The target is a DUF1934 domain-containing protein from Ruminococcus: MESVLITMKTRQITPDGDEETELMTTGTCEMRDDTLQLSYEDTDATGFAGSTTTIQVANESLVTILRTGTANSNLTLETGRKHFCLYQTPYGAMTIGVQAKRLLCELEESSGSVEMEYIIDMNANFLSENTITIHWKRQEPQENTKGTK

The starting antibody Fv, with each chain numbered sequentially: VH: EVQLVESGGGLVQPGGSLRLSCAASGFTLSSHSMNWVRQAPGKGLEWVGEILDKYMDGTTHYAESVKGRFTISRDDSKNSLYLQMNSLKTEDTAVYYCARDNFKYFILFGPRLGIGPWGQGTTVTVSS VL: DIVMTQTPLSLSVTPGQPASISCKSSQSVIFQGSRNFLNWVLQKPGQSPQRLIYEASNRASGVPDRFSGSGSGTDFTLKISRVEAEDVGVYYCMQVLTGHTFGQGTKLEIK

All structures and binding changes here are computed rather than measured, and reflect how a structure prediction model judges each variant's interface.

Problem: What happens when the starting design takes VH Phe109Leu in CDR-H3 together with VL Phe31Ala+Ser34Lys in CDR-L1?

Solution: Computed binding goes down sharply, and the start remains the current lead. VH Phe109 rests against target Thr10, Thr21, Leu23 and Thr46, of which leucine keeps only Thr46. VL Ala31 loses the ring's contact with target Gln88, Thr89 and Pro90, while VL Lys34 gives up serine's hydrogen bonds to the target backbone from Gly47 to Ala49. Any of these losses could contribute.

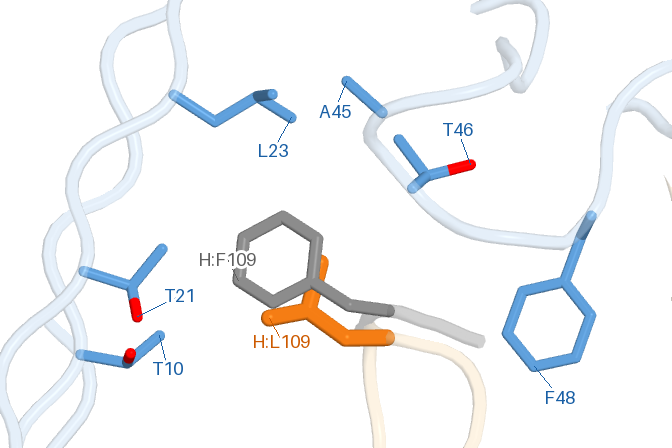
VH Phe109Leu, with the old side chain gray, the new one orange, and target residues including Thr10, Thr21, Leu23 and Thr46 blue. In every panel, a dashed line is a polar contact in that particular model; the text goes by what most predictions agree on, which may be fewer bonds.

Problem: How does VH Ser33Phe, which puts an aromatic ring into CDR-H1, compare with the start?

Solution: It outperforms the start in silico and becomes the current lead. Both residues touch Tyr91 in a target loop, but phenylalanine probably offers that ring a broader nonpolar surface. Hydrogen bonds also appear elsewhere, including one from the VH Thr28 backbone to target Asp16, although VH Asp101 loses its bond to target Tyr91.

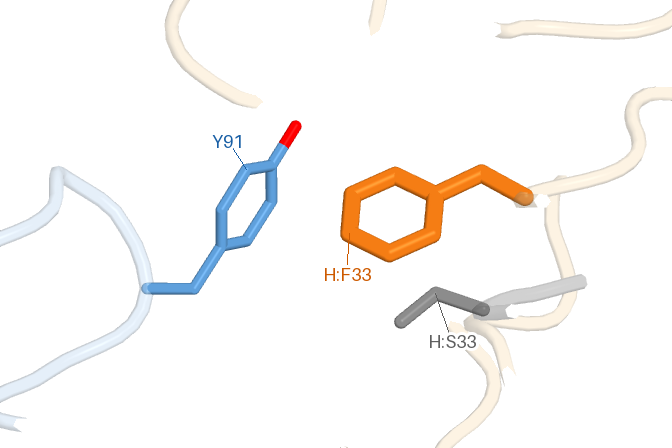
VH Ser33Phe beside target Tyr91.

Problem: What does removing a positive charge from CDR-H3 with VH Arg112Gln do?

Solution: The replacement is predicted to weaken binding and is dropped. Arginine forms a salt bridge with Glu19 on a target strand. The shorter, neutral glutamine finds no lasting partner, so the missing charge pair is a likely cause.

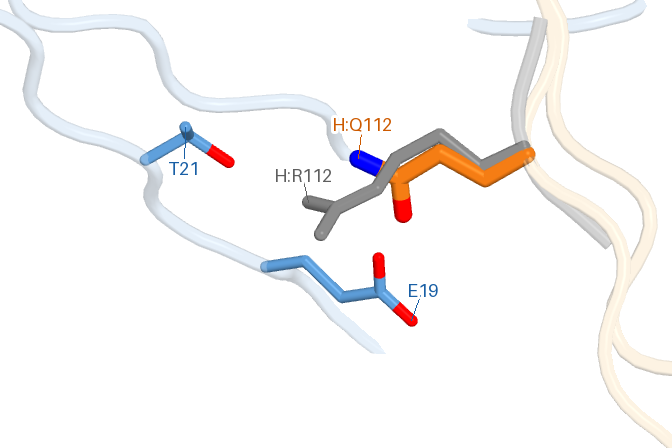
VH Arg112Gln with target Glu19 and Thr21.

Problem: And if an arginine in CDR-L1 goes instead, through VL Arg35Leu?

Solution: Computed binding is about the same, and the current lead stays. Leucine cannot reproduce arginine's hydrogen bond to the backbone of target Ala45, but it still lies against target Gly47, whose backbone now bonds to VL Ser34. The lost bond seems either dispensable or offset.

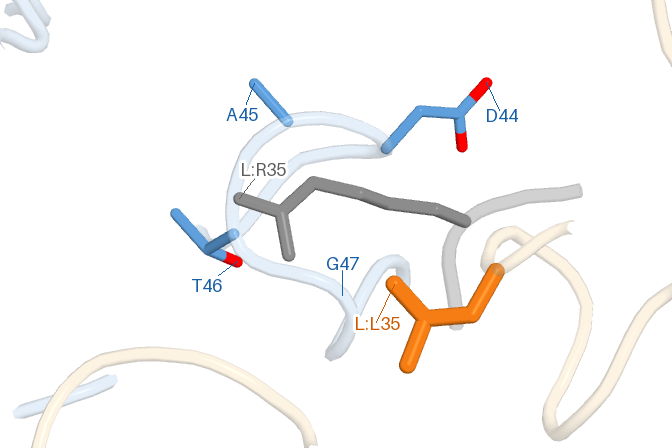
VL Arg35Leu along the target stretch from Asp44 to Gly47.

Problem: VH Gly110Asn adds a side chain where CDR-H3 has none. How does the design fare?

Solution: It is predicted to bind more weakly, so glycine stays. Asparagine preserves the backbone hydrogen bond with target Thr46 and adds contact with Thr46 and Gly47. However, VL Gly33 and Arg35 lose their bonds to the backbone of the same target loop. The added bulk may disturb that neighboring fit.

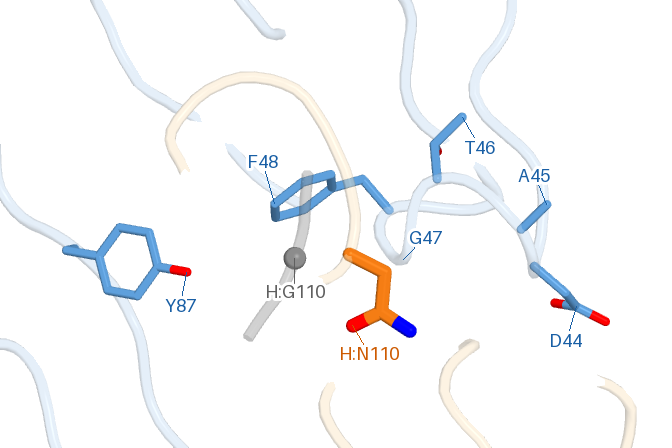
VH Gly110Asn near target Thr46, Gly47, Phe48 and Tyr87.

Problem: What follows from exchanging one ring for another in CDR-H3, with VH Phe103His?

Solution: This variant underperforms in silico by a wide margin and is set aside. Phenylalanine sits against target Thr89 and Tyr91, whereas histidine only grazes Thr89. VL Phe31 also loses contact with target Gln88. A smaller, more polar ring appears to cover this target loop poorly.

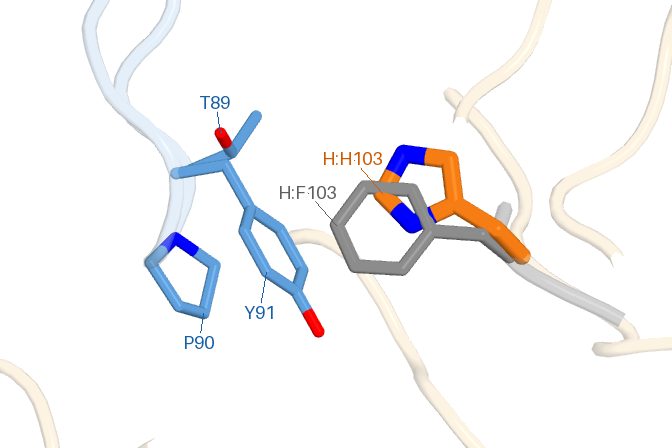
VH Phe103His facing target Thr89, Pro90 and Tyr91.

Problem: How does CDR-L1 respond when VL Phe31Asn trades a ring for an amide?

Solution: The variant is predicted to bind far more weakly and is not kept. Phenylalanine spans target Gln88, Thr89 and Pro90, while asparagine hardly reaches Pro90. Aromatic rings stack well against proline, which probably explains the cost. Because the replacement comes alone, it shows that this position matters independently of the others changed in the first step.

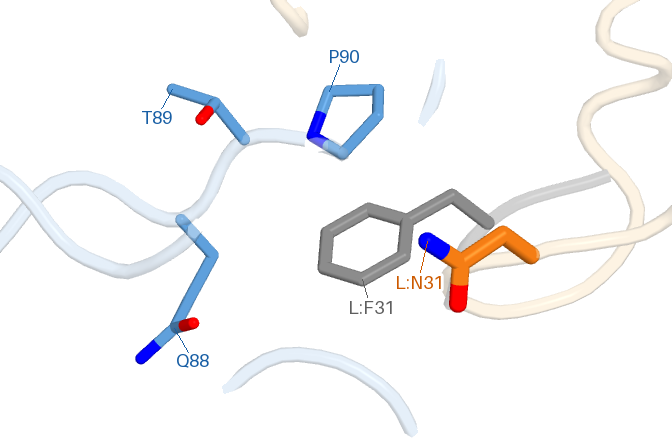
VL Phe31Asn with target Gln88, Thr89 and Pro90.

Problem: What is the effect of VH Leu108Glu, which places an acid at a hydrophobic CDR-H3 position?

Solution: Computed binding hardly moves, and leucine is retained. Leucine contacts target Ile65, Ile132 and Ile134. Glutamate touches target Thr10 and Ile132, hydrogen bonds to Tyr118, and takes over the backbone bond to Arg67 from VH Ile107. Finding a polar partner may balance the cost of bringing a charge among nonpolar residues.

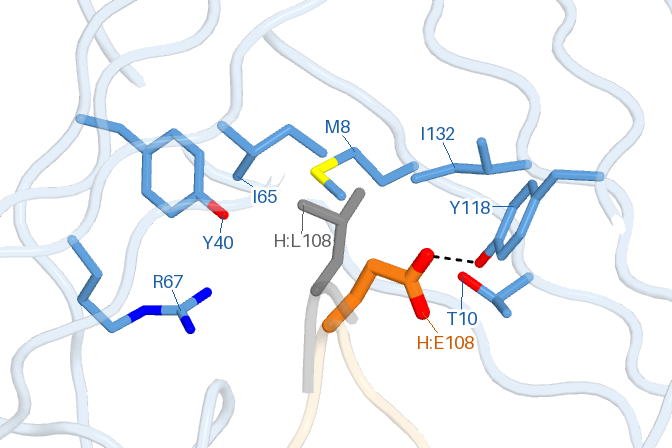
VH Leu108Glu among target Thr10, Ile65, Arg67, Tyr118 and Ile132.

Problem: Suppose VH Tyr55Lys+Gly110Tyr and VL His100Leu alter CDR-H2, CDR-H3 and CDR-L3 at once. What results?

Solution: Computed binding goes down steeply, and none of the three is carried forward. In the current lead, VH Tyr55 lies against target Asn125 and Leu127, VH Gly110 bonds to the backbone of target Thr46, and VL His100 just brushes target Tyr91. The variant cannot be placed reliably on the target, so there are no new contacts from which to explain the loss.

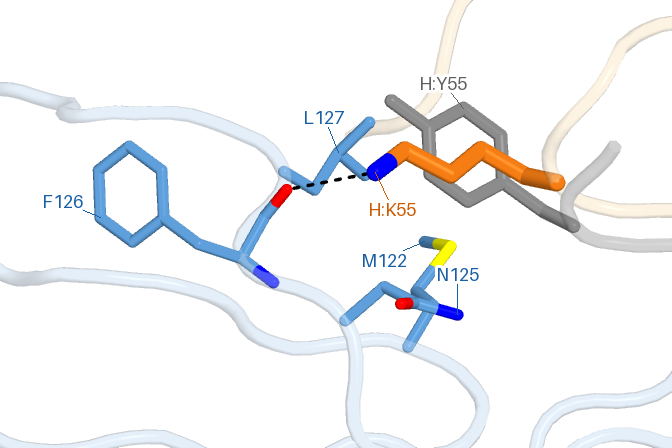
The site of VH Tyr55Lys, with target Met122, Asn125, Phe126 and Leu127.

Problem: Where does VH Thr28Ile+Phe103Tyr+Gly110Pro, spanning CDR-H1 and CDR-H3, leave the design?

Solution: It comes out roughly level in silico, so the current lead stands. VH Ile28 keeps the backbone bond to target Asp16 and leans on Pro15 and Asp16. VH Tyr103 holds target Thr89 and meets Pro90 in place of Tyr91. VH Pro110, lacking a backbone NH, loses the bond to target Thr46 but touches Gly47 and Phe48. Gains and losses may cancel, though the step suggests that VH 103 accepts another large ring and that VH 110 need not always be glycine.

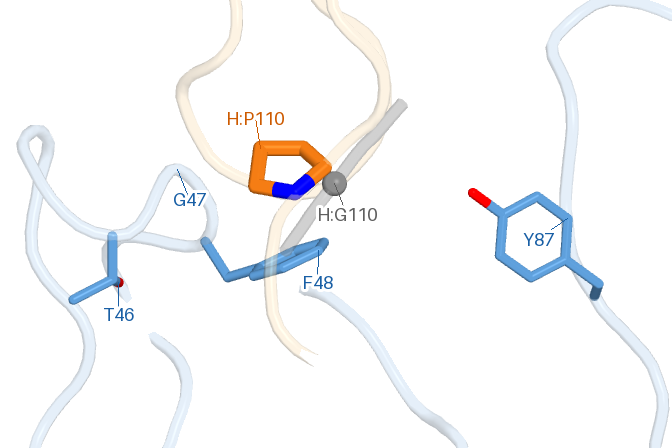
VH Gly110Pro with target Thr46, Gly47, Phe48 and Tyr87.

Problem: What does a long, positive side chain do in CDR-H1, as in VH Ser31Arg?

Solution: It is predicted to strengthen binding, and it joins VH Phe33 in the current lead. Serine makes only glancing contact with target Asp16. Arginine forms a salt bridge with that residue, lies along target Pro15, and hydrogen bonds to the backbone of target Phe126 and Leu127. Its reach probably helps by linking two separate stretches of the target.

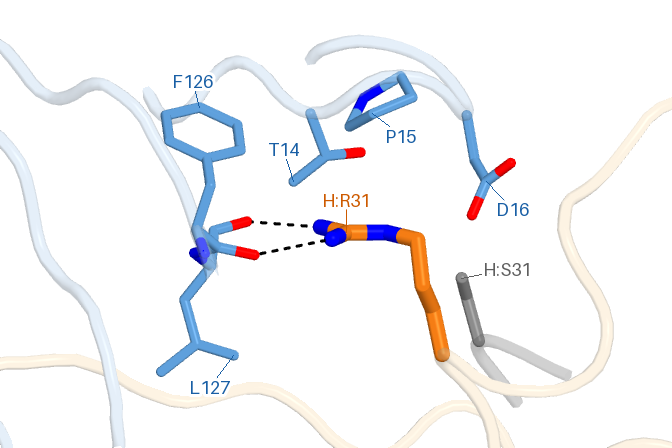
VH Ser31Arg with target Pro15, Asp16, Phe126 and Leu127.

Problem: How do VH Phe33Tyr+Phe103Thr and VL Ser34Asn, in CDR-H1, CDR-H3 and CDR-L1, perform together?

Solution: They are predicted to weaken binding greatly and are discarded. VH Tyr33 still meets target Tyr91, and VL Asn34 bonds to target Asp44 and touches Ala49, where serine only skims Gly47. VH Thr103, however, loses the ring's hold on target Thr89 and Tyr91. The earlier histidine result makes that loss a plausible cause, although this step does not isolate it.

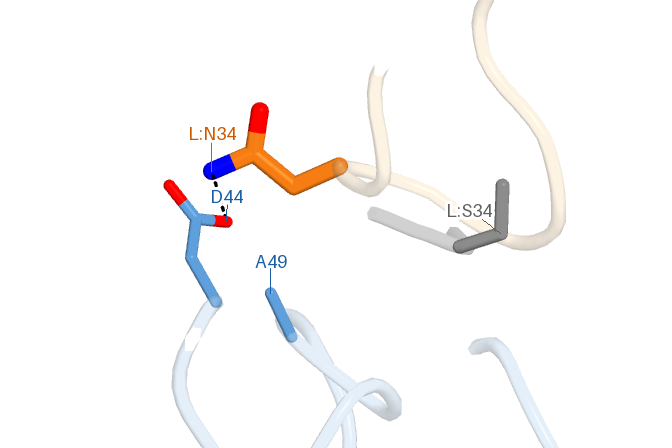
VL Ser34Asn near target Asp44 and Ala49, with the old binder laid onto the new pose.

Problem: VH Tyr55Phe+Phe106Asn+Ile107Gln removes a hydroxyl from CDR-H2 and puts two amides into CDR-H3. What is the net effect?

Solution: The variant is predicted to bind more tightly and becomes the current lead. VH Phe55 stays against target Met122, Asn125, Phe126 and Leu127, without tyrosine's hydrogen bond to the Phe126 backbone. VH Asn106 exchanges contact with target Gln12 for a hydrogen bond to Thr10, keeping the backbone bond to Tyr87. VH Gln107 retains target Leu75 and Tyr118, adds Ile120 and hydrogen bonds to Tyr118, while giving up Leu77, Ile132 and the backbone bond to Arg67.

Amides may suit these target strands because hydroxyl groups lie among the nonpolar side chains, but no single replacement can take the credit. Contacts shift elsewhere too: VH Glu50 and His61 engage target Tyr91 as VH Phe103 leaves it, and VH Arg31 loses its salt bridge.

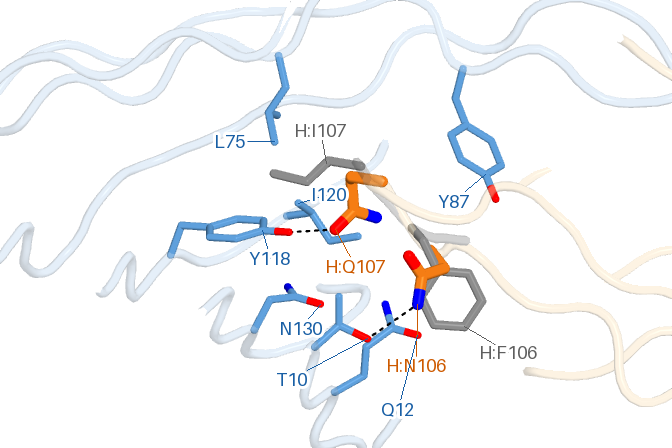
VH Phe106Asn+Ile107Gln among target Thr10, Gln12, Leu75, Tyr87, Tyr118 and Ile120.

Problem: What happens if VH Asn106Thr exchanges that CDR-H3 amide for a hydroxyl?

Solution: Computed binding is essentially unchanged, and asparagine stays. Threonine loses the hydrogen bond to target Thr10 but keeps the backbone bond to Tyr87, so the Thr10 bond alone is unlikely to explain the previous gain. The salt bridge between VH Arg112 and target Glu19 also disappears, suggesting that its value depends on context.

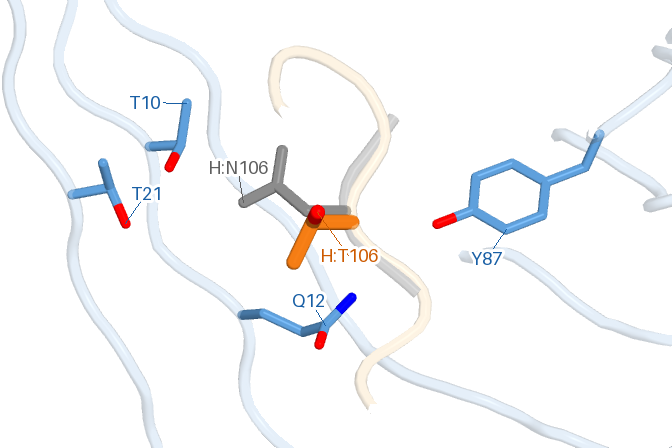
VH Asn106Thr with target Thr10, Gln12, Thr21 and Tyr87.

The best design of the series carries VH Ser31Arg+Ser33Phe+Tyr55Phe+Phe106Asn+Ile107Gln. It far outperforms the start in silico, and its interface is modelled with confidence.

Its sequence: VH: EVQLVESGGGLVQPGGSLRLSCAASGFTLSRHFMNWVRQAPGKGLEWVGEILDKFMDGTTHYAESVKGRFTISRDDSKNSLYLQMNSLKTEDTAVYYCARDNFKYNQLFGPRLGIGPWGQGTTVTVSS VL: DIVMTQTPLSLSVTPGQPASISCKSSQSVIFQGSRNFLNWVLQKPGQSPQRLIYEASNRASGVPDRFSGSGSGTDFTLKISRVEAEDVGVYYCMQVLTGHTFGQGTKLEIK

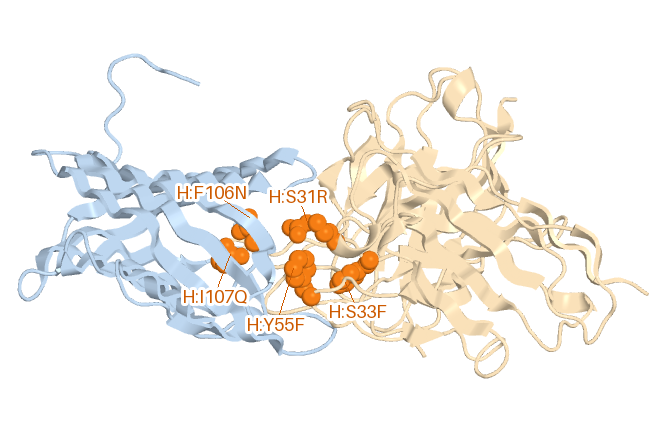
The whole final complex, with the target pale blue, the binder pale orange, and side chains that differ from the start as orange spheres.

What, then, does this target want from a binder? The predictions favor large aromatic rings around the target stretch from Gln88 to Tyr91, supplied by VH Phe33, VH Phe103 and VL Phe31. They also favor arginine at VH 31, reaching target Pro15 and the backbone of Phe126 and Leu127, and at VH 112, opposite target Glu19. Each of these preferences is supported by a single replacement.

Less directly, the combined steps favor phenylalanine at VH 55 and VH 109, with polar side chains at VH 106 and VH 107 against the target strands. There is latitude for asparagine or threonine at VH 106, leucine or glutamate at VH 108, and arginine or leucine at VL 35. The predictions argue against glutamine at VH 112, asparagine at VH 110 and, most strongly, smaller polar residues in place of the rings at VH 103 and VL 31.